A surface rich in glycine and proline poses an awkward chemical problem: it offers few large side chains to grip, and any backbone polar group that a binder buries gives up its water. This site on a Streptomyces ferredoxin mixes such stretches with small hydrophobic patches and charged residues, and the binder is an antibody Fv. All structures and effects here are computed rather than measured, by comparing predicted interfaces.

Target: MSGRPDADRDTSAAAPESGAGTQTWRVRVDATACMGTGICAGVAPGRFRVRDGVSHPTDEFVPPTQQVVDAAESCPLEAISVTHRDTGARIAPEE

Starting Fv: VH: QVQLVQSGAEVKKPGASVKVSCKASGYIFKLHLSHWVRQAPGQGLEWMGYILPHKGRTKYNEKFKGKATMTSDTSASTAYMELSSLRSDDTAVYYCARLDTETGAFLYWGQGTTVTVSS VL: DIVMTQSPSTLSASVGDRVTITCKASQSIDDYLAWYQQKPGKAPKLLISDASSLDSGVPSRFSGSGSGTEFTLTISSLQPDDFATYFCQQKYDASRTFGQGTKLEIK

Structure prediction before any mutation:
Amino acid sequence: MSGRPDADRDTSAAAPESGAGTQTWRVRVDATACMGTGICAGVAPGRFRVRDGVSHPTDEFVPPTQQVVDAAESCPLEAISVTHRDTGARIAPEE
Amino acid sequence: QVQLVQSGAEVKKPGASVKVSCKASGYIFKLHLSHWVRQAPGQGLEWMGYILPHKGRTKYNEKFKGKATMTSDTSASTAYMELSSLRSDDTAVYYCARLDTETGAFLYWGQGTTVTVSS
Amino acid sequence: DIVMTQSPSTLSASVGDRVTITCKASQSIDDYLAWYQQKPGKAPKLLISDASSLDSGVPSRFSGSGSGTEFTLTISSLQPDDFATYFCQQKYDASRTFGQGTKLEIK
Repeated sequence: MSGRPDADRDTSAAAPESGAGTQTWRVRVDATACMGTGICAGVAPGRFRVRDGVSHPTDEFVPPTQQVVDAAESCPLEAISVTHRDTGARIAPEE
Repeated sequence: QVQLVQSGAEVKKPGASVKVSCKASGYIFKLHLSHWVRQAPGQGLEWMGYILPHKGRTKYNEKFKGKATMTSDTSASTAYMELSSLRSDDTAVYYCARLDTETGAFLYWGQGTTVTVSS
Repeated sequence: DIVMTQSPSTLSASVGDRVTITCKASQSIDDYLAWYQQKPGKAPKLLISDASSLDSGVPSRFSGSGSGTEFTLTISSLQPDDFATYFCQQKYDASRTFGQGTKLEIK
């Protein structure tokens, strides 16, 4: 039910001021580029799991989490992307 | 067959430094994290950090920042860990280790390098 | 850091006994837990990953269970080769931490 934005915003305004509830990141792995090196699970172990030679994010949507940025930046094949859920703006890897 | 072979035991005086090596074989060295784990005499295991040779990226356990420096030589398939300003409580066995790619657990370990710091 | 607390610190048991070692995490780590066996003068040996998955070549008398914050390692019928120190280790956070260890002794 999203038909009462004022009540939801008021509840959100009473929620933490960190912005964690207003920013959600999308984590994706390009299976065609992934070689299953295990770097992602080593760098961000609670956020990725390798199965049958391919890395899979544990959760597609996460709060802002440095470990997933580190994994995306560390991947030698640039198979991991992290984007802002609401805008699609790239968060990692940079450039 | 994955194999990690570490340099030999070291005896050092307080204030000195030591550089431990870990030569890897049986895998593409630059594409895997090289971890370091410490075990003081009669004590448990402490994760110290890792290096990813491909990007030169490191992560340190905060306890060891300023004490340990992790480097690598990709052409020699060798990871290094240097300990500076040694104190008697740096006496320990130091292991290099690599994760299993599927499970993310430490499946592969070097034989350990004993560093003894005494006056 | 995620604190891993093992109990007991020392466990005395006889060959043939069933023993259980517990490991508690200071926060939920789902099933991201490994168990290791270590004998004096040797590197740790992986026994179990993902809380319950036996590593290749590990005898079936070893089993692991748990998720979230509480985990157990069970040896169903102790053999002489099982007297060693056992460590749990969380693999949920990149700053990995180990339990303090449980020394399993004969008697």

Numbering is sequential along each chain and follows no antibody scheme. Binder residues carry a VH or VL label, and unlabelled residues belong to the target. The starting design is the first lead.

## Round 1: VH 50 and VL 31

VH Y50L comes with VL D31M. VH Tyr50 grazes Gly42 and Val43, while VL Asp31 forms a salt bridge with Arg49. Predicted affinity is far lower, so the starting design stays. The variant cannot be placed on the target with confidence, which leaves no contacts to explain the drop or to single out either substitution.

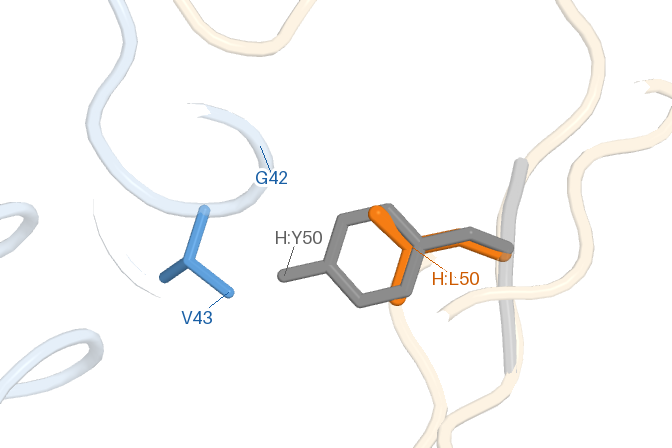
VH Y50L laid onto the earlier pose near Gly42 and Val43, with the old side chain gray, the new one orange and target residues blue. These views use one predicted model apiece and draw its polar contacts as dashes; a bond that most other predictions lack is treated as absent in the text.

## Round 2: VH 57 and VL 96

The substitutions are VH R57Y and VL R96H. VH Arg57 pairs with Asp70 and both hydrogen-bonds to and rests against Ser74; VL Arg96 skims Ala41, Gly42 and Pro45. Predicted affinity is about the same, and neither is kept. VH Tyr57 lies against Glu73 and Ser74, and VL His96 just reaches Pro45. The Asp70 salt bridge appears replaceable.

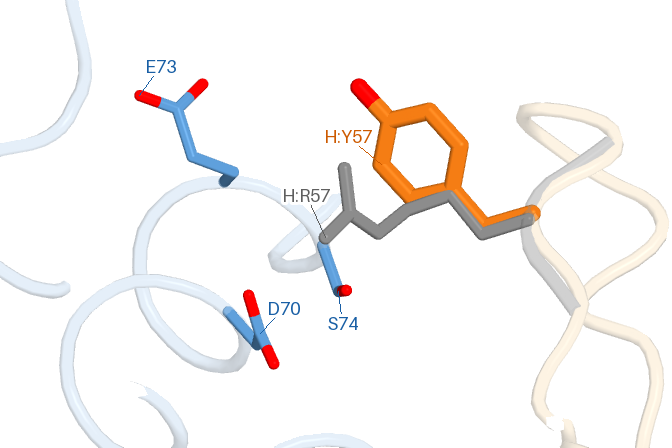
VH R57Y with Asp70, Glu73 and Ser74.

## Round 3: VH 52

VH L52A shortens a CDR-H2 leucine that sits against Ile39 and Ser74. Predicted affinity hardly moves, and the leucine stays. Alanine only brushes those residues, and the hydrogen bonds from VH Lys55 and VH Arg57 disappear. New packing may compensate: VH His32 meets Thr37, VH Leu33 meets Ile39, and VH Tyr50 meets Val43.

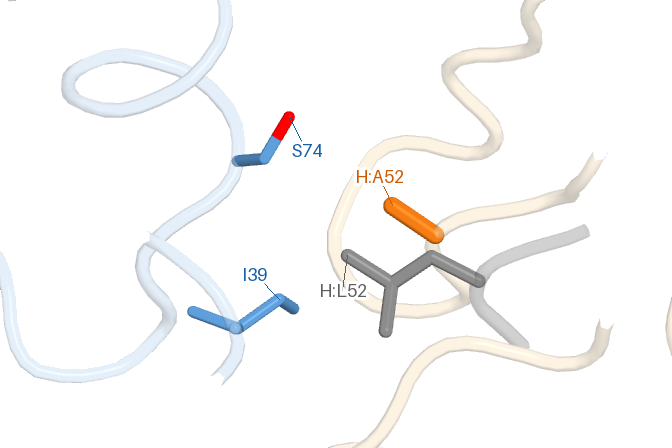
VH L52A beside Ile39 and Ser74.

## Round 4: VL 50

In CDR-L2, VL D50E lengthens an aspartate in marginal contact with Arg49. With predicted affinity essentially unchanged, the current lead stands. Glutamate engages Arg49 no better, so the extra methylene seems to add little. Elsewhere, VH Tyr50 settles against Val43 and VH Lys55 loses its bond to the Glu73 backbone.

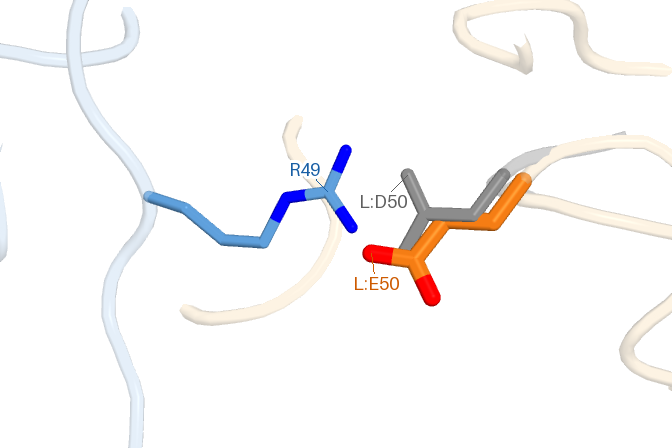
VL D50E next to Arg49.

## Round 5: VL 92

VL Y92L replaces a CDR-L3 tyrosine resting on Gly46. Predicted affinity is higher, and this becomes the current lead. VL Leu92 makes a backbone-to-backbone hydrogen bond with Gly46, although the VH Lys55 bond to Glu73 is lost. Since the new bond uses no side-chain atom, the smaller residue probably helps by letting the two main chains approach.

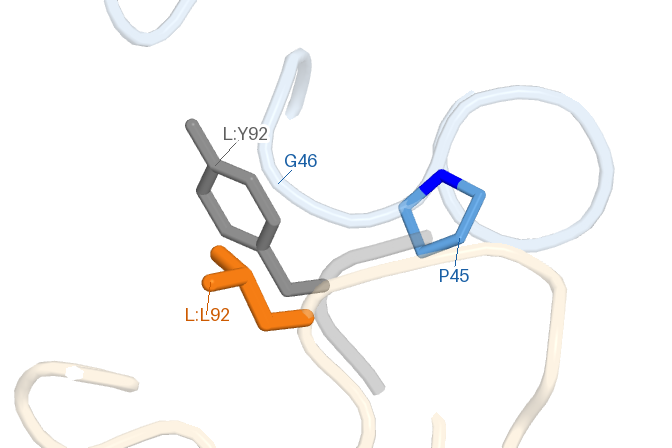
VL Y92L with Pro45 and Gly46.

## Round 6: VH 32 and VL 91

VH H32N and VL K91W alter two peripheral residues: the histidine grazes Thr37, and the lysine grazes Pro45 and Gly46. The pair has lower predicted affinity and is dropped. Both replacements remain marginal, with the tryptophan also brushing Arg49, while VL Asp50 gains salt bridges to Arg49 and Arg51. These contacts do not explain the loss.

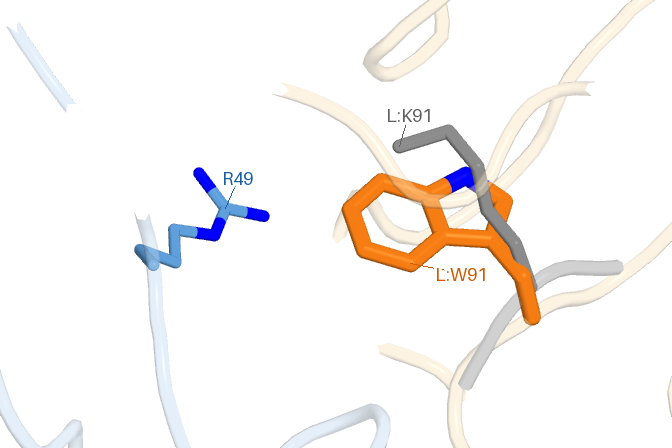
VL K91W near Arg49.

## Round 7: VH 101

VH T101Y puts an aromatic ring where a CDR-H3 threonine leans on Thr37. Predicted affinity comes out lower, so threonine remains. The tyrosine contacts Gly38 instead of Thr37, suggesting that it is too bulky to take the same seat against this glycine-rich loop.

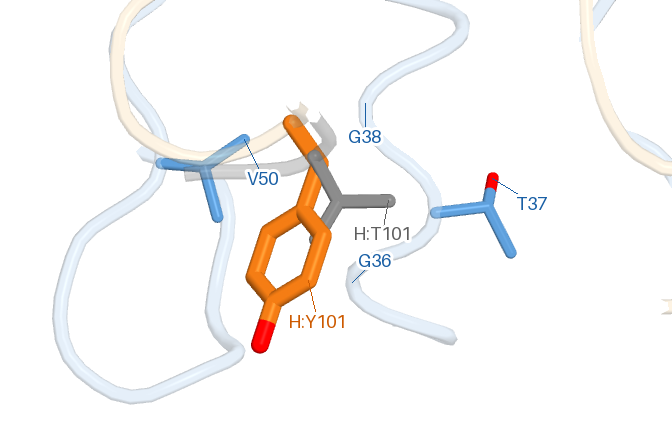
VH T101Y with Gly36, Thr37, Gly38 and Val50.

## Round 8: VL 32

VL Y32T changes a CDR-L1 tyrosine that lies against Gly46 and Arg49 and hydrogen-bonds to the latter. The result is lower predicted affinity, and the tyrosine is retained. Threonine makes no lasting contact with the target. A short, neutral side chain probably has neither the reach nor the charge to engage it from here.

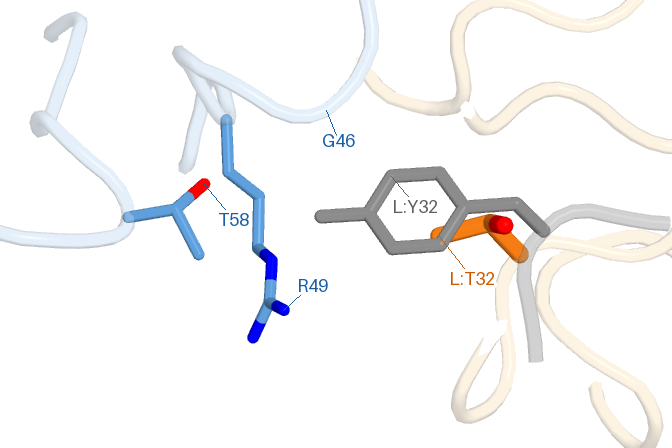
VL Y32T with Gly46, Arg49 and Thr58.

## Round 9: VH 31 and 33

VH L31I/L33M exchanges two CDR-H1 leucines, the first touching Pro76 and the second covering Gly42 and Val43. Predicted affinity is lower, and both leucines stay. VH Ile31 leaves Pro76 and only skims Thr37 and Ile39, while VH Met33 keeps Gly42 alone. VH Arg57 adds packing against Asp70. Both substitutions preserve hydrophobicity, so shape is the likely problem, though their shares cannot be separated.

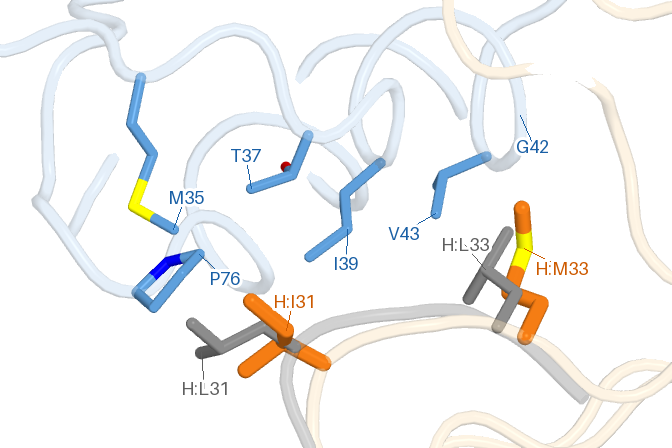
VH L31I/L33M among Thr37, Ile39, Gly42, Val43 and Pro76.

## Round 10: VH 50 and 101

Next is VH Y50D/T101V. In the current lead, VH Tyr50 contacts Val43 and VH Thr101 contacts Thr37. Predicted affinity stays level, and the pair is not adopted. VH Asp50 has no stable target contact, whereas VH Val101, similar in shape to threonine, holds Thr37 and adds Val50. Either the tyrosine contributes little or the two effects cancel.

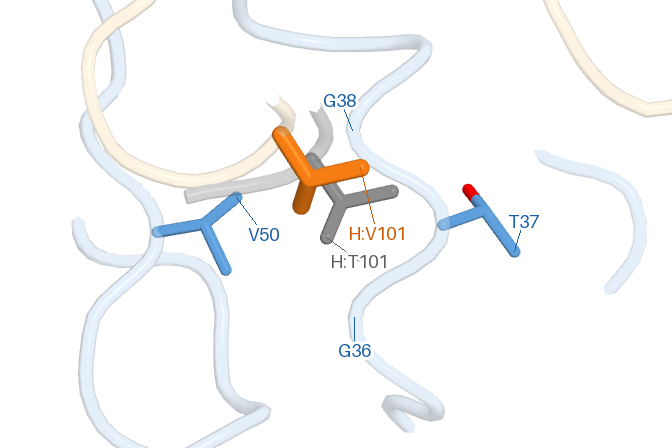
VH T101V with Gly36, Thr37, Gly38 and Val50.

## Round 11: VH 54 and 101

VH H54F/T101S replaces the CDR-H2 histidine lying on Pro76 and the threonine lying on Thr37. Together they give higher predicted affinity, and both are carried forward. VH Phe54 stays on Pro76, VH Ser101 hydrogen-bonds to the Thr37 backbone, and VH His32 now packs against Thr37. A nonpolar aromatic face suits a proline ring, and serine may position its hydroxyl more freely than threonine. Either or both could account for the gain.

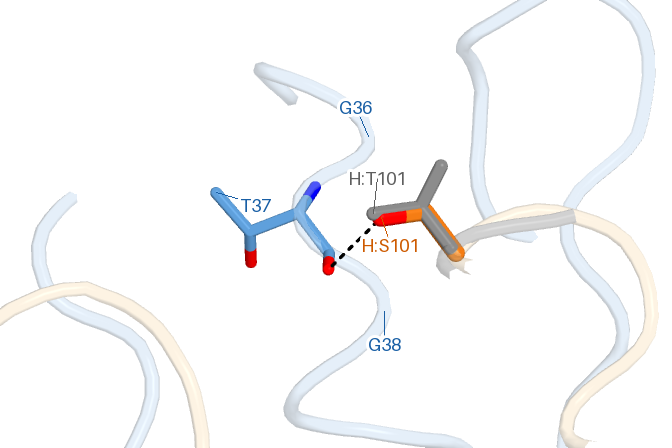
VH T101S beside Gly36, Thr37 and Gly38.

## Round 12: VH 104

VH G104N adds a side chain to a CDR-H3 position with no persistent target contact. Predicted affinity is higher, making this the current lead. The asparagine rests on Ala41 and hydrogen-bonds to its backbone, plausibly filling unused space with a suitable polar partner. Arg51 also gains a backbone hydrogen bond from VH Glu102 and a salt bridge with VL Asp50.

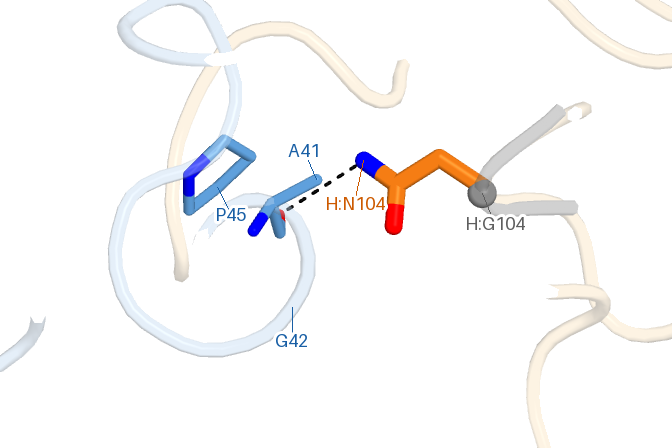
VH G104N with Ala41, Gly42 and Pro45.

## Round 13: VH 57 and VL 94

VH R57S is combined with VL A94P. The arginine bonds to Asp70 and Ser74, while the CDR-L3 alanine lightly touches Pro45 and Gln67. This variant has higher predicted affinity and takes over as the current lead. VL Pro94 packs against Pro45 and Gln67, VH Ser57 disengages, and the two recent Arg51 bonds vanish. Proline may add contact surface and stiffen its loop, while exposed salt bridges are often worth little, but neither substitution is tested alone.

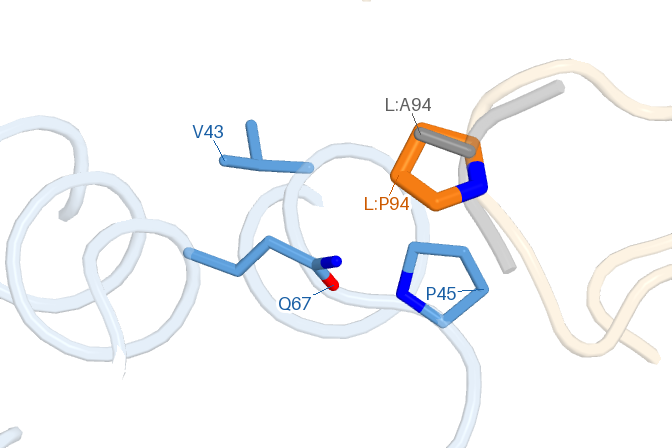
VL A94P with Val43, Pro45 and Gln67.

## Round 14: VL 31

VL D31Y swaps the aspartate paired with Arg49 for a tyrosine. There is no appreciable change in predicted affinity, so aspartate stays. The new ring finds no steady partner, and VL Tyr32 also loses its hydrogen bond and packing with Arg49. These Arg49 contacts seem to bring little net benefit, perhaps because water solvates the arginine comparably well.

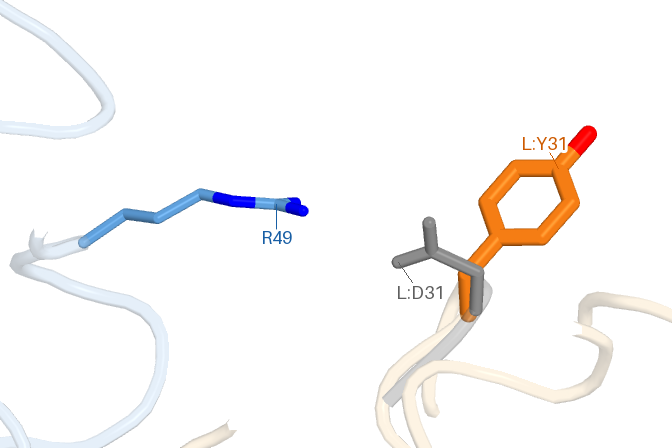
VL D31Y near Arg49.

## Round 15: VH 31 and 101

VH L31K/S101Q places long polar side chains where leucine meets Pro76 and serine bonds to the Thr37 backbone. Predicted affinity ends up lower, and the current lead is unchanged. VH Lys31 shifts to Thr37, and VH Gln101 merely brushes Gly36, Thr37, Gly38 and Val50. Losing the proline contact, the backbone bond or both is the likely cost.

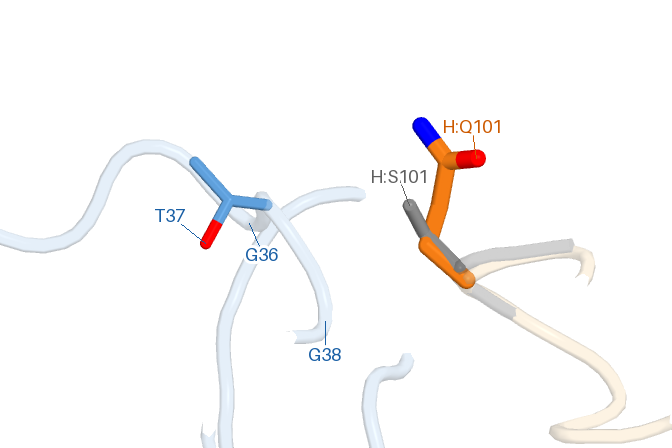
VH S101Q beside Gly36, Thr37 and Gly38.

## Round 16: VH 31

VH L31F makes the same Pro76 contact residue aromatic. Predicted affinity is comparable, and leucine is kept. Phenylalanine also sits on Pro76, which suggests that either hydrophobic side chain serves as long as it reaches the proline.

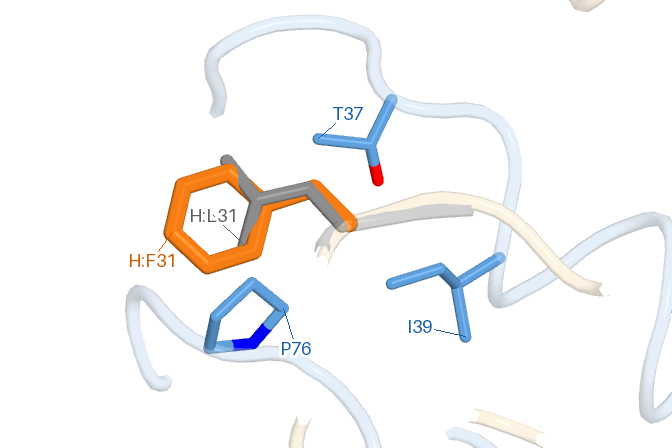
VH L31F with Thr37, Ile39 and Pro76.

## Round 17: VH 33 and 104

VH L33I/N104D alters the leucine over Gly42 and Val43 and the asparagine bonded to the Ala41 backbone. Lower predicted affinity rules the pair out. VH Ile33 keeps Gly42 but trades Val43 for Ile39, and VH Asp104 touches Ala41 without the hydrogen bond. Aspartate cannot donate to a backbone carbonyl as an amide can, which may matter, as may the lost Val43 contact. The Arg51 bonds from VH Glu102 and VL Asp50 return without making up the difference.

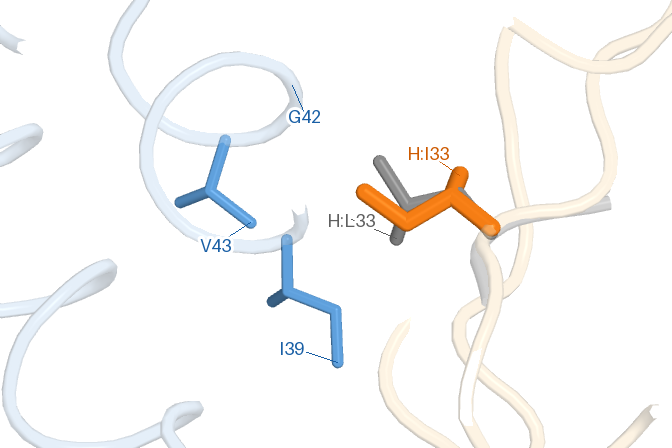
VH L33I with Ile39, Gly42 and Val43.

## Round 18: VL 31 and 32

VL D31I/Y32D replaces both the aspartate paired with Arg49 and the tyrosine contacting Gly46 and Arg49. Predicted affinity holds roughly steady, and the current lead remains. VL Ile31 makes no stable contact, but VL Asp32 takes over the salt bridge. Charge may let this short residue stay engaged where threonine does not.

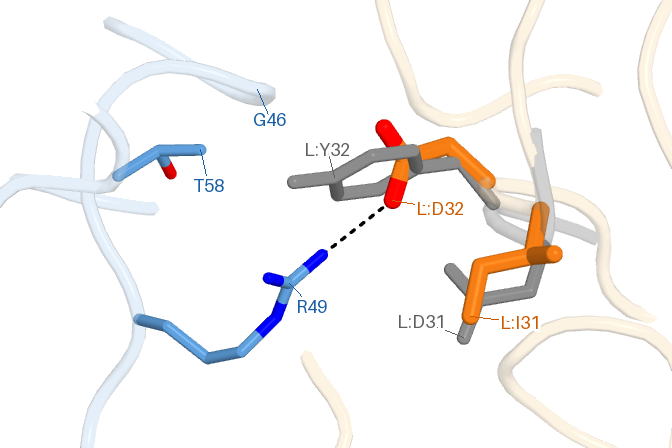
VL D31I/Y32D with Gly46, Arg49 and Thr58.

## What the predictions favor

The best design carries VH H54F/R57S/T101S/G104N and VL Y92L/A94P. Its predicted affinity is far higher than that of the start, and its interface is modelled with confidence.

Final Fv: VH: QVQLVQSGAEVKKPGASVKVSCKASGYIFKLHLSHWVRQAPGQGLEWMGYILPFKGSTKYNEKFKGKATMTSDTSASTAYMELSSLRSDDTAVYYCARLDSETNAFLYWGQGTTVTVSS VL: DIVMTQSPSTLSASVGDRVTITCKASQSIDDYLAWYQQKPGKAPKLLISDASSLDSGVPSRFSGSGSGTEFTLTISSLQPDDFATYFCQQKLDPSRTFGQGTKLEIK

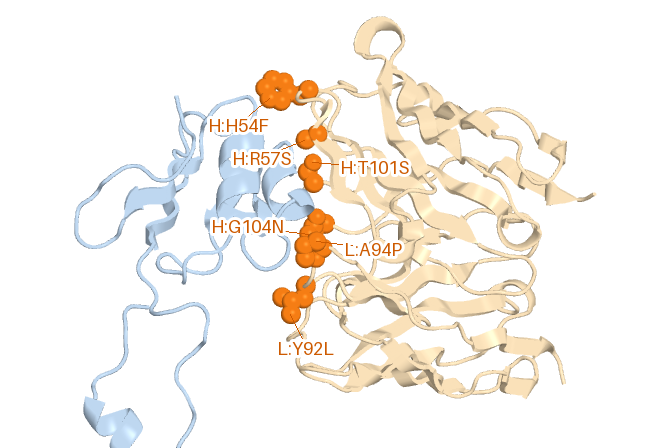
The whole final complex, with the target pale blue, the binder pale orange and side chains that differ from the start as orange spheres.

The predictions favor close nonpolar packing combined with hydrogen bonds to the target's backbone. Pro76 is covered by leucine or phenylalanine at VH 31 and phenylalanine at VH 54, Gly42 and Val43 by VH Leu33, and Pro45 and Gln67 by VL Pro94. Compact neutral polar residues suit CDR-H3, with VH Ser101 bonding to the backbone at Thr37 and VH Asn104 at Ala41. VH Lys55, VH Glu102 and VL Arg96 add further backbone bonds in the final model. Leucine is preferred over tyrosine at VL 92, although its Gly46 bond does not persist in that model, and VL 32 does best with a residue that stays engaged at Gly46 or Arg49. Of the retained substitutions, only VL Y92L and VH G104N are tested singly.

The predictions argue against bulk at VH 101 and threonine at VL 32. On the weaker evidence of paired substitutions, they also disfavor side chains that pull VH 31 off Pro76 or VH 33 off Val43, an acid at VH 104, VH H32N with VL K91W, and especially VH Y50L with VL D31M. Salt bridges are a poor guide on this surface, since they can be lost without lowering predicted affinity and gained without raising it.